Researcher: What surface does this nanobody cover on its target, the bacterial UPF0225 protein DRQ32_06130?
The target sequence is MSPAERCPCGTDMSYDECCGPLHRGEQRAEGAEELMLARYSAFVKGEVDFIIETSHPDRRQDLKREELEAWSKESTWHGLEMLEALDGDPGDSQGIIEFIARYTNSDGEDIEHHEKALFQFVKGHWYFVDGAPARQEPFVRDDDKVGRNDPCPCGSGKKYKKCCGKAAGAEAS
The starting nanobody is QVQLVESGGGLVQAGGSLRLSCAASGFTYRIFLTAWYRQAPGKEREWVAAIYSSSGSTKYADSVKGRFTISRDNAKNTVYLQMNSLKPEDTAVYYCYVLSGGRYWGQGTQVTVSA

In silico complex, binder last:
């Protein structure tokens, strides 16, 4: 990775000036918002140690490193949208961050991961505790970028390639 | 409707000072971070300074650390970049950047530092 590579979290700072120091243990997140940005970057970069270490101690034993590594490595990450925050500032004991992360999974499906994530400040450190889906829809573009094997958006119950995808030559209409 | 309006650019002699302003309006989602970037002719845009809205934490590129200060006036919904001890290599178009739901850029304001 070049030192000048833009940080994936969306600040457009270089990685080494943004999330890199947090991933290397040189700095701590000062709030839930900064931790959320750094955790997203960690998924993009494969920094699984950071993901585990910033998970609440009571939740770490439920984490499987190989599953996190696979999700991180096998996904193509497209970006993070930070939507809302409730608390999570310095001095708060907890915070909730609402965000959308977009990625393409190993099957080629575009996923919109919309979550409200709970963070807690415990003994000088912010931790991710738990998340709840804010919305459960697959990522759908305004154009015809539906996968051939995906359910057709017309609601027929057929695969796209056997329904609306058959008329691909009529896309000019 | 989202608007970012930069102001305060201009021509200044080396060693001088300028204060840039970025006034933000029309955002639907919370502003999470405001930053300044700059682009000199023929170069890639580079990050200069950032301020996180919730914590007030600031970060600076090494090339400006100690000379530039980013600050926020919440009452005016405005972020400032105080640029001191300016050098000819600081000459660039300076852009305001906001992270809020998406990524937003201002129009840019020219800063020219003469020898």
């Amino acid at each position: 990775m070049s030192p000048a590579e833009r940080c994936p979290c969306g600040t457009d700072m270089s990685y080494d000036e943004c999330c890199g120091p947090l991933h290397r243990g040189e700095q701590r997140a000062e709030g839930a918002e900064e931790l959320m940005l750094a955790r997203y970057s960690a998924f993009v970069k494969g920094e699984v140690d950071f993901i585990i270490e910033t998970s609440h101690p009571d939740r770490r034993q439920d984490l499987k490193r190989e599953e996190l590594e696979a999700w991180s490595k096998e996904s193509t990450w497209h970006g993070l949208e930070m939507l809302e925050a409730l608390d999570g500032d310095p001095g708060d004991s907890q915070g909730i961050i609402e965000f959308i992360a977009r990625y393409t999974n190993s099957d080629g499906e575009d996923i919109e991961h919309h979550e409200k994530a709970l963070f807690q400040f415990v003994k000088g450190h912010w931790y991710f505790v738990d998340g709840a889906p804010a919305r459960q829809e697959p990522f759908v573009r305004d154009d015809d970028k539906v996968g051939r094997n995906d359910p057709c958006p017309c609601g027929s119950g057929k695969k796209y390639k056997k329904c609306c995808g058959k008329a691909a030559g009529a896309e000019a209409s | 409707q989202v608007q970012l309006v930069e102001s305060g650019g201009g021509l200044v002699q080396a060693g001088g000072s300028l204060r840039l302003s970025c006034a933000a309006s029309g955002f639907t989602y919370r502003i999470f971070l405001t930053a300044w970037y700059r682009q000199a002719p023929g170069k890639e845009r580079e990050w200069v300074a950032a301020i996180y809205s919730s914590s007030g934490s600031t970060k600076y590129a090494d090339s400006v650390k100690g000379r530039f200060t980013i600050s926020r006036d919440n009452a005016k919904n405005t972020v400032y970049l105080q640029m001191n001890s300016l050098k000819p290599e600081d000459t660039a178009v300076y852009y305001c950047y906001v992270l809020s739901g998406g990524r937003y850029w201002g129009q840019g304001t020219q800063v020219t530092v003469s020898a």

Modeller: It spans a loop around target G10 to M13, a helix carrying E33 and E34, a strand from L80 to A85, and a loop with D89 and P90. The surface mixes acidic side chains with nonpolar patches and accessible backbone. Numbering is sequential along each chain, with no antibody scheme. All structures and binding effects here, however plausible, are computed rather than measured.

Researcher: What does Y to Q at position 29, in CDR1, do?

Modeller: Predicted affinity decreases. The binder's Y29 rests against target L83, and with glutamine the complex cannot be placed reliably. A flexible polar side chain probably covers that leucine less well than a ring. The starting design stays.

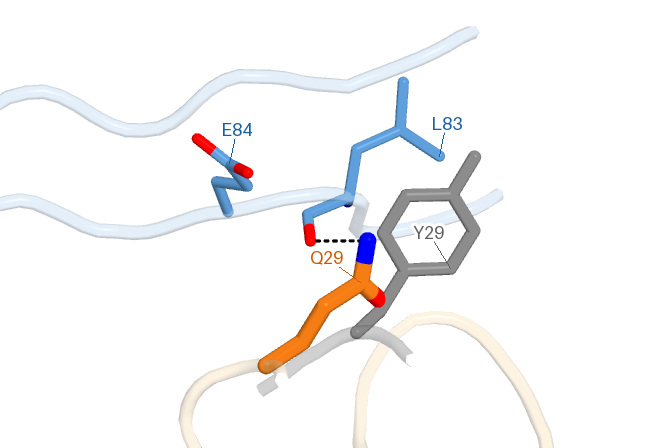
Y to Q at position 29 near target L83 and E84, with the old side chain gray, the new one orange and target residues blue. These views use one predicted model apiece and draw its polar contacts as dashes; the description keeps to bonds found in a majority of the models.

Researcher: And L to W at position 33, also in CDR1?

Modeller: That is predicted to strengthen binding. Leucine only grazes target T11, whereas tryptophan lies against both T11 and M13. Its broad ring seems to reach nonpolar surface that leucine leaves uncovered. This becomes the best design so far.

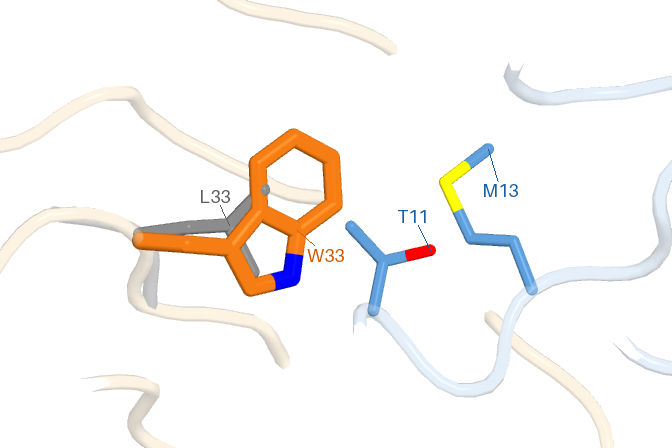
L to W at position 33, with target T11 and M13.

Researcher: What about W to Y at position 33 with Y to H at position 97, in CDR3?

Modeller: The variant scores below the best design so far and is dropped. Tyrosine at 33 keeps both contacts and adds a hydrogen bond to the target's T11 backbone, while binder K59 gains one to the C18 backbone. But the binder's Y97 bonds to the G10 backbone and leans on T11 and D12, and the shorter histidine hardly reaches them. That loss may be the cause, though the substitutions are not separated.

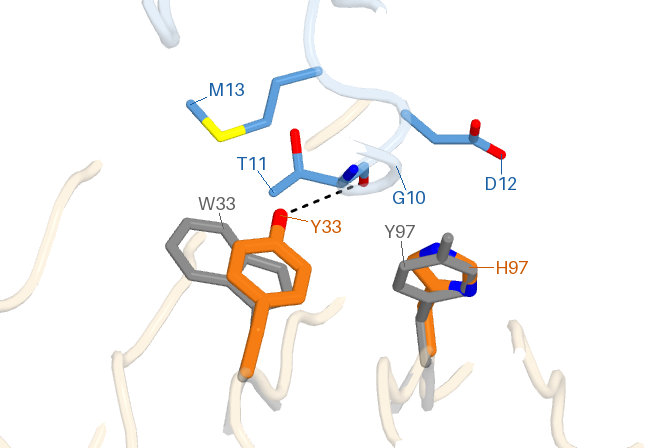
W to Y at position 33 and Y to H at position 97, with target G10 to M13.

Researcher: In CDR2, how does S to Y at position 55 fare alongside S to G at position 57?

Modeller: Predicted binding is essentially unchanged. Serine 55 touches target P90, and tyrosine extends this to E30 and D89 while hydrogen bonding to E34. Glycine, lacking a hydroxyl, gives up serine 57's bond to target E30. Gain and loss may cancel, or both may matter little. The serines stay.

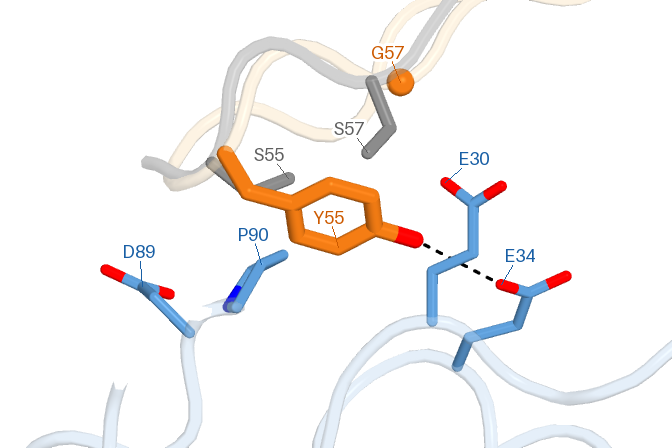
S to Y at position 55 and S to G at position 57, with target E30, E34, D89 and P90.

Researcher: Take L to Y at position 99 and G to W at position 101, in CDR3.

Modeller: Predicted affinity decreases sharply, so neither is kept. The binder's L99 sits against target G10 and T11, and G101 makes a backbone-to-backbone hydrogen bond with target M82. The variant has no dependable binding arrangement. Two larger rings may crowd this close approach, but either could be responsible.

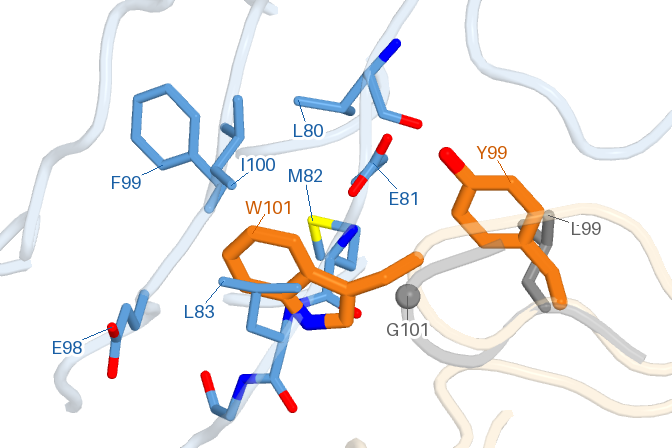
L to Y at position 99 and G to W at position 101, overlaid on the earlier design's pose near target L80 to E84.

Researcher: What happens with Y to A at position 97 and L to P at position 99?

Modeller: The pair is predicted to be very harmful and is discarded. Both original residues cover the target's loop at G10 and T11, and without them the binder's position is uncertain. Alanine removes the ring and its hydrogen-bonding hydroxyl, while proline restricts the backbone and might distort CDR3. Their shares of the loss are unknown.

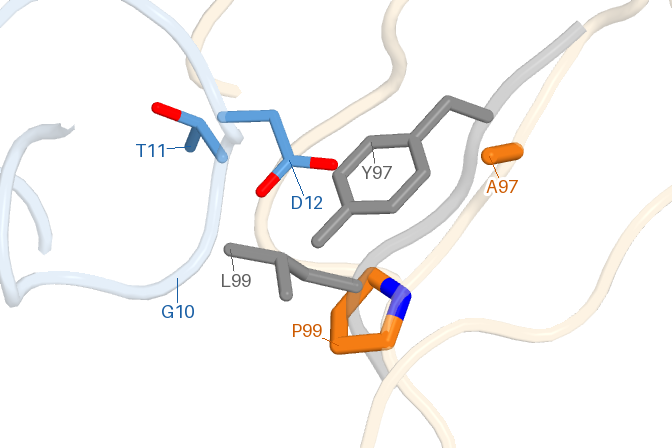
Y to A at position 97 and L to P at position 99, with target G10, T11 and D12.

Researcher: How about R to S at position 30, in CDR1, with Y to W at position 52, in CDR2?

Modeller: Predicted binding is improved, and both are carried forward. Serine gives up arginine's salt bridges to target E33 and D89 and its contacts with A85, but keeps the backbone bond to L83 and adds a hydrogen bond to E84. Tryptophan retains tyrosine's contacts with target E34 and L37 and also covers E33. Binder K59 gains a bond to the target's E17 backbone. Broader helix coverage may outweigh the lost charge pairs, although neither substitution can be credited alone.

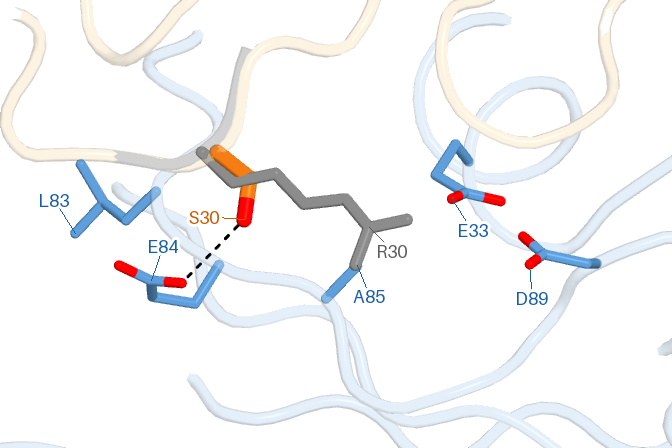
R to S at position 30, with target E33, L83, E84, A85 and D89.

Researcher: What does G to R at position 101 do on that design?

Modeller: It scores far below the best design so far, and glycine stays. In place of an arrangement with glycine bonded to the target's M82 backbone, there is no trustworthy complex. Arginine might seem suited to an acidic strand, but this design may be unable to accommodate it.

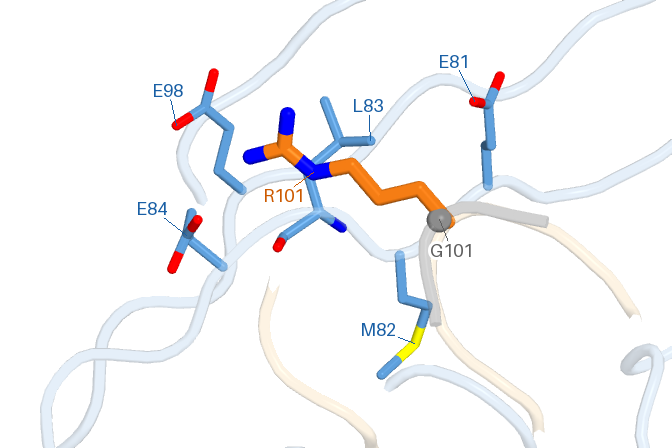
G to R at position 101, overlaid on the earlier design's pose near target E81 to E84.

Researcher: And Y to Q at position 29, now with S30, W33 and W52 in the binder?

Modeller: It is predicted to weaken binding greatly and is set aside. Tyrosine here lies across target L83 and E84, and glutamine again leaves the docking unresolved. The ring appears to help hold CDR1 on the strand.

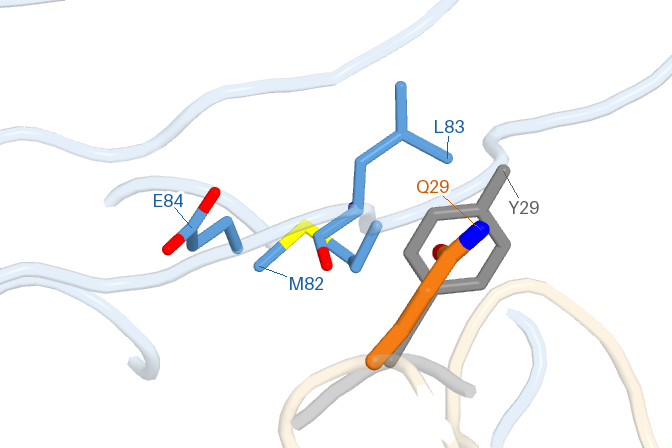
Y to Q at position 29, with target M82, L83 and E84.

Researcher: Suppose Y to Q at position 29 is combined with G to R at position 101.

Modeller: Predicted binding is much reduced, and the pair is dropped. Both original residues meet the target strand, tyrosine at L83 and E84 and glycine at M82. As with each substitution alone, no reliable placement emerges, so neither compensates for the other.

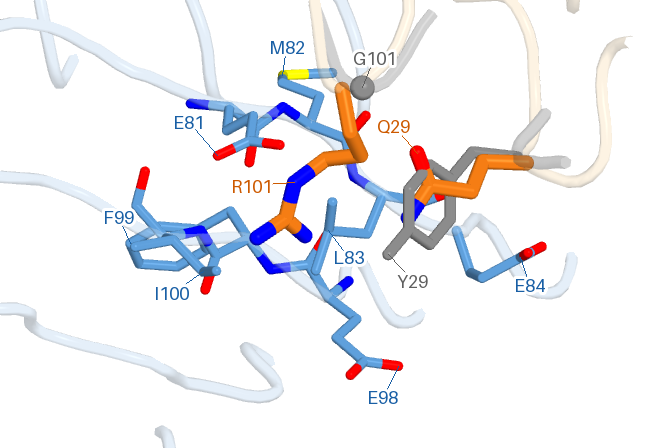
Y to Q at position 29 and G to R at position 101, overlaid on the earlier design's pose near target E81 to E84.

Researcher: What about Y to G at position 29 with G to S at position 101?

Modeller: That variant also scores far below the best design so far and is not kept. Glycine 29 only brushes target L83, and serine 101 skims E81 to L83 without the backbone bond to M82. The binder settles differently, and its S30 loses the bond to target E84. The grip on the strand seems to loosen at both positions.

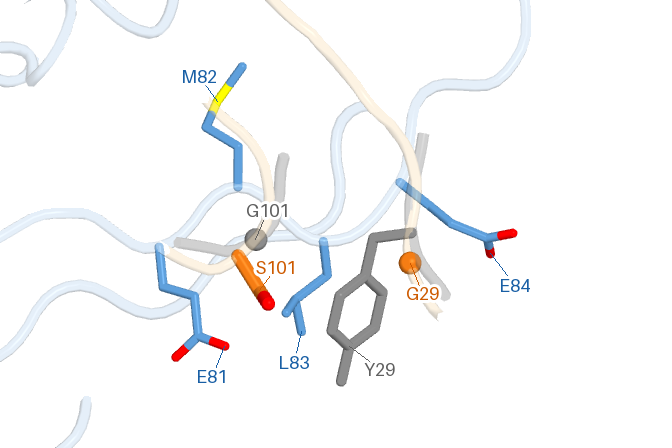
Y to G at position 29 and G to S at position 101, with target E81 to E84.

Researcher: And S to I at position 53, in CDR2, with G to R at position 101?

Modeller: Predicted affinity increases greatly, making this the best design so far. Arginine trades glycine's bond to target M82 for close contact and a salt bridge with E81, despite lying near the target's positive R102. Binder S30 loses its bonds to target L83 and E84, and Y29 no longer touches E84.

Neither serine nor isoleucine at 53 touches the target consistently. Yet arginine alone is predicted to be very harmful on the same background, so isoleucine makes the difference between those variants. It might reshape the binder's loops, but the contacts do not show how, and its effect alone is unknown.

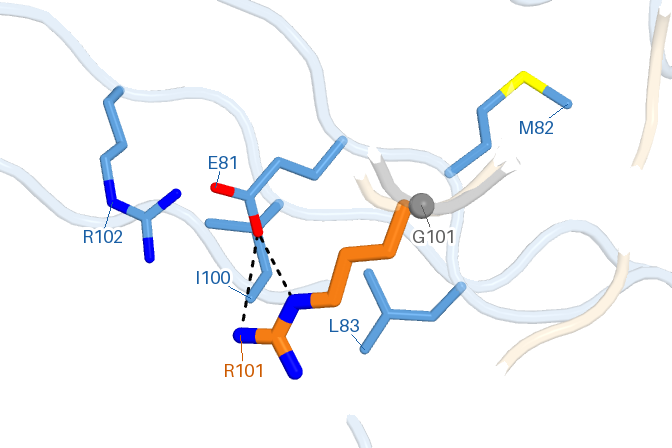
G to R at position 101, with target E81, M82, L83, I100 and R102.

Researcher: How does F to Y at position 32, in CDR1, fare?

Modeller: It is predicted to weaken binding severely, so phenylalanine stays. The binder's F32 nestles against target M82 through A85, and with tyrosine no convincing complex forms in the model. The added hydroxyl may lack room or a hydrogen-bonding partner there.

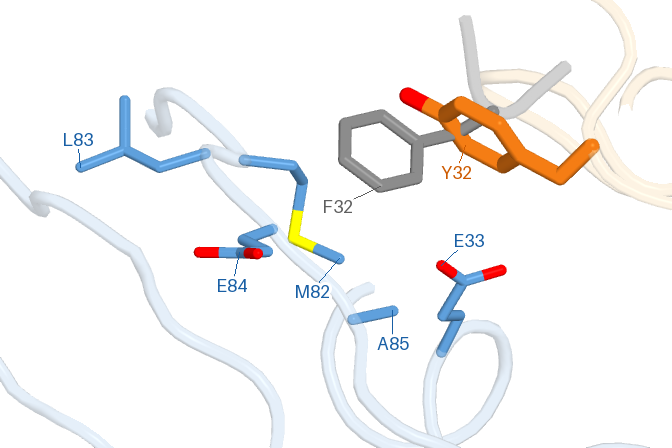
F to Y at position 32, with target E33 and M82 to A85.

Researcher: What of F to I at position 32 with S to E at position 54, in CDR2?

Modeller: Predicted affinity decreases steeply, and both are discarded. The original ring covers the target strand and the serine hydrogen bonds to target D89, but the variant's placement is uncertain. Branched isoleucine may fit poorly where a flat ring sits, and glutamate may be repelled by D89. This pair cannot distinguish those explanations.

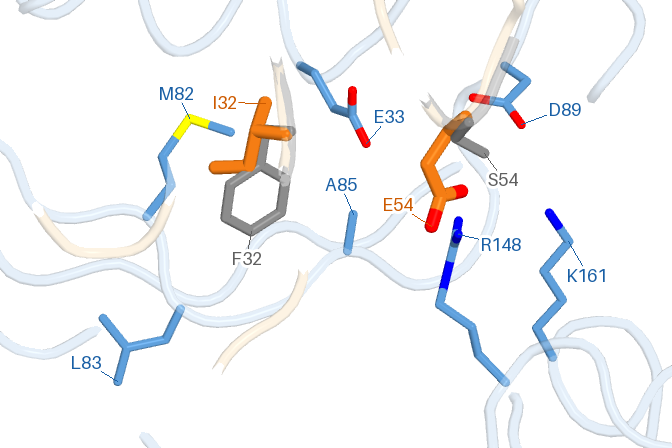
F to I at position 32 and S to E at position 54, overlaid on the earlier design's pose near target E33, M82, L83, A85 and D89.

Researcher: And W to F at position 33 with S to H at position 54?

Modeller: Predicted binding is greatly reduced, so neither is adopted. Phenylalanine still meets target T11 and M13. Histidine keeps the bond to target D89, touches E33 and A85, and bonds to E33 through its own backbone. Elsewhere, binder R45 loses its salt bridge to target D12, Y97 loses contact with D12, and S55 with D89. The changed residues' own contacts do not explain the drop, though those wider losses hint at a poorer overall fit.

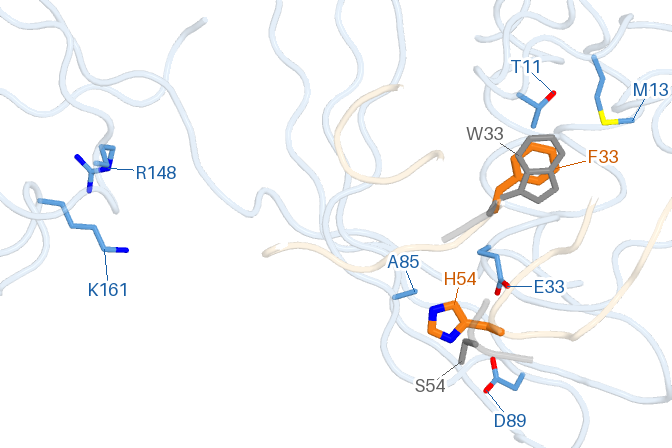
W to F at position 33 and S to H at position 54, with target T11, M13, E33, A85 and D89.

Researcher: What does S to E at position 54 do by itself?

Modeller: It is predicted to be strongly harmful, and serine stays. Serine's hydroxyl can donate a hydrogen bond to target D89, whereas glutamate brings negative charge toward it, and the complex becomes indeterminate. Repulsion is a plausible reason. This substitution could account for the earlier loss alongside isoleucine 32, whose own effect remains unknown.

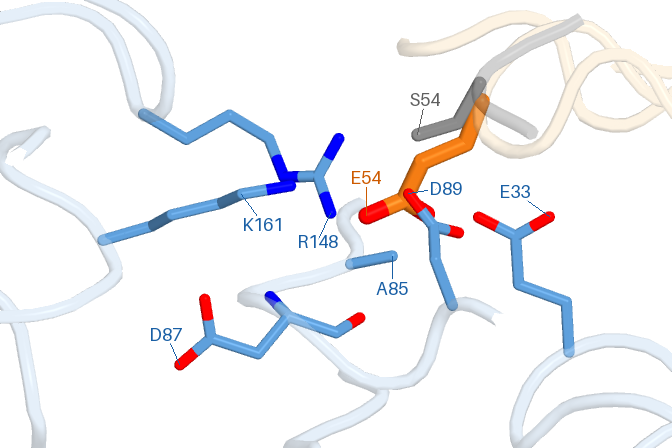
S to E at position 54, overlaid on the earlier design's pose near target E33, A85, D87 and D89.

Researcher: Which design comes out best overall?

Modeller: The one carrying R to S at position 30, L to W at 33, Y to W at 52, S to I at 53 and G to R at 101. It scores far above the starting nanobody, with a confidently predicted interface.
Its sequence is QVQLVESGGGLVQAGGSLRLSCAASGFTYSIFWTAWYRQAPGKEREWVAAIWISSGSTKYADSVKGRFTISRDNAKNTVYLQMNSLKPEDTAVYYCYVLSRGRYWGQGTQVTVSA

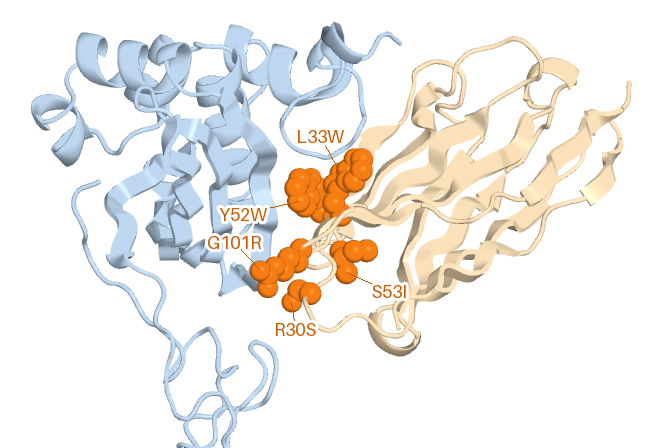
The whole final complex, with the target pale blue, the binder pale orange and side chains that differ from the start as orange spheres.

Researcher: What does this target want from a binder?

Modeller: The predictions favor aromatic rings at binder positions 29 and 32, tyrosine against target L83 and phenylalanine along M82 to A85. On the target's G10 to M13 loop they favor tryptophan at 33, with Y97 and L99 retained and framework Y37, R45, W47 and W105 alongside. Tryptophan at 52 covers the target helix, though its support comes only in combination with serine 30.

Charge appears to need careful placement. Arginine at 101 pairs with target E81 but is favored only with isoleucine at 53, and a small hydrogen-bond donor at 54 suits target D89. The predictions argue against removing the ring at 29, adding a hydroxyl at 32, putting an acid at 54, or trading local gains for contacts across the rest of the interface.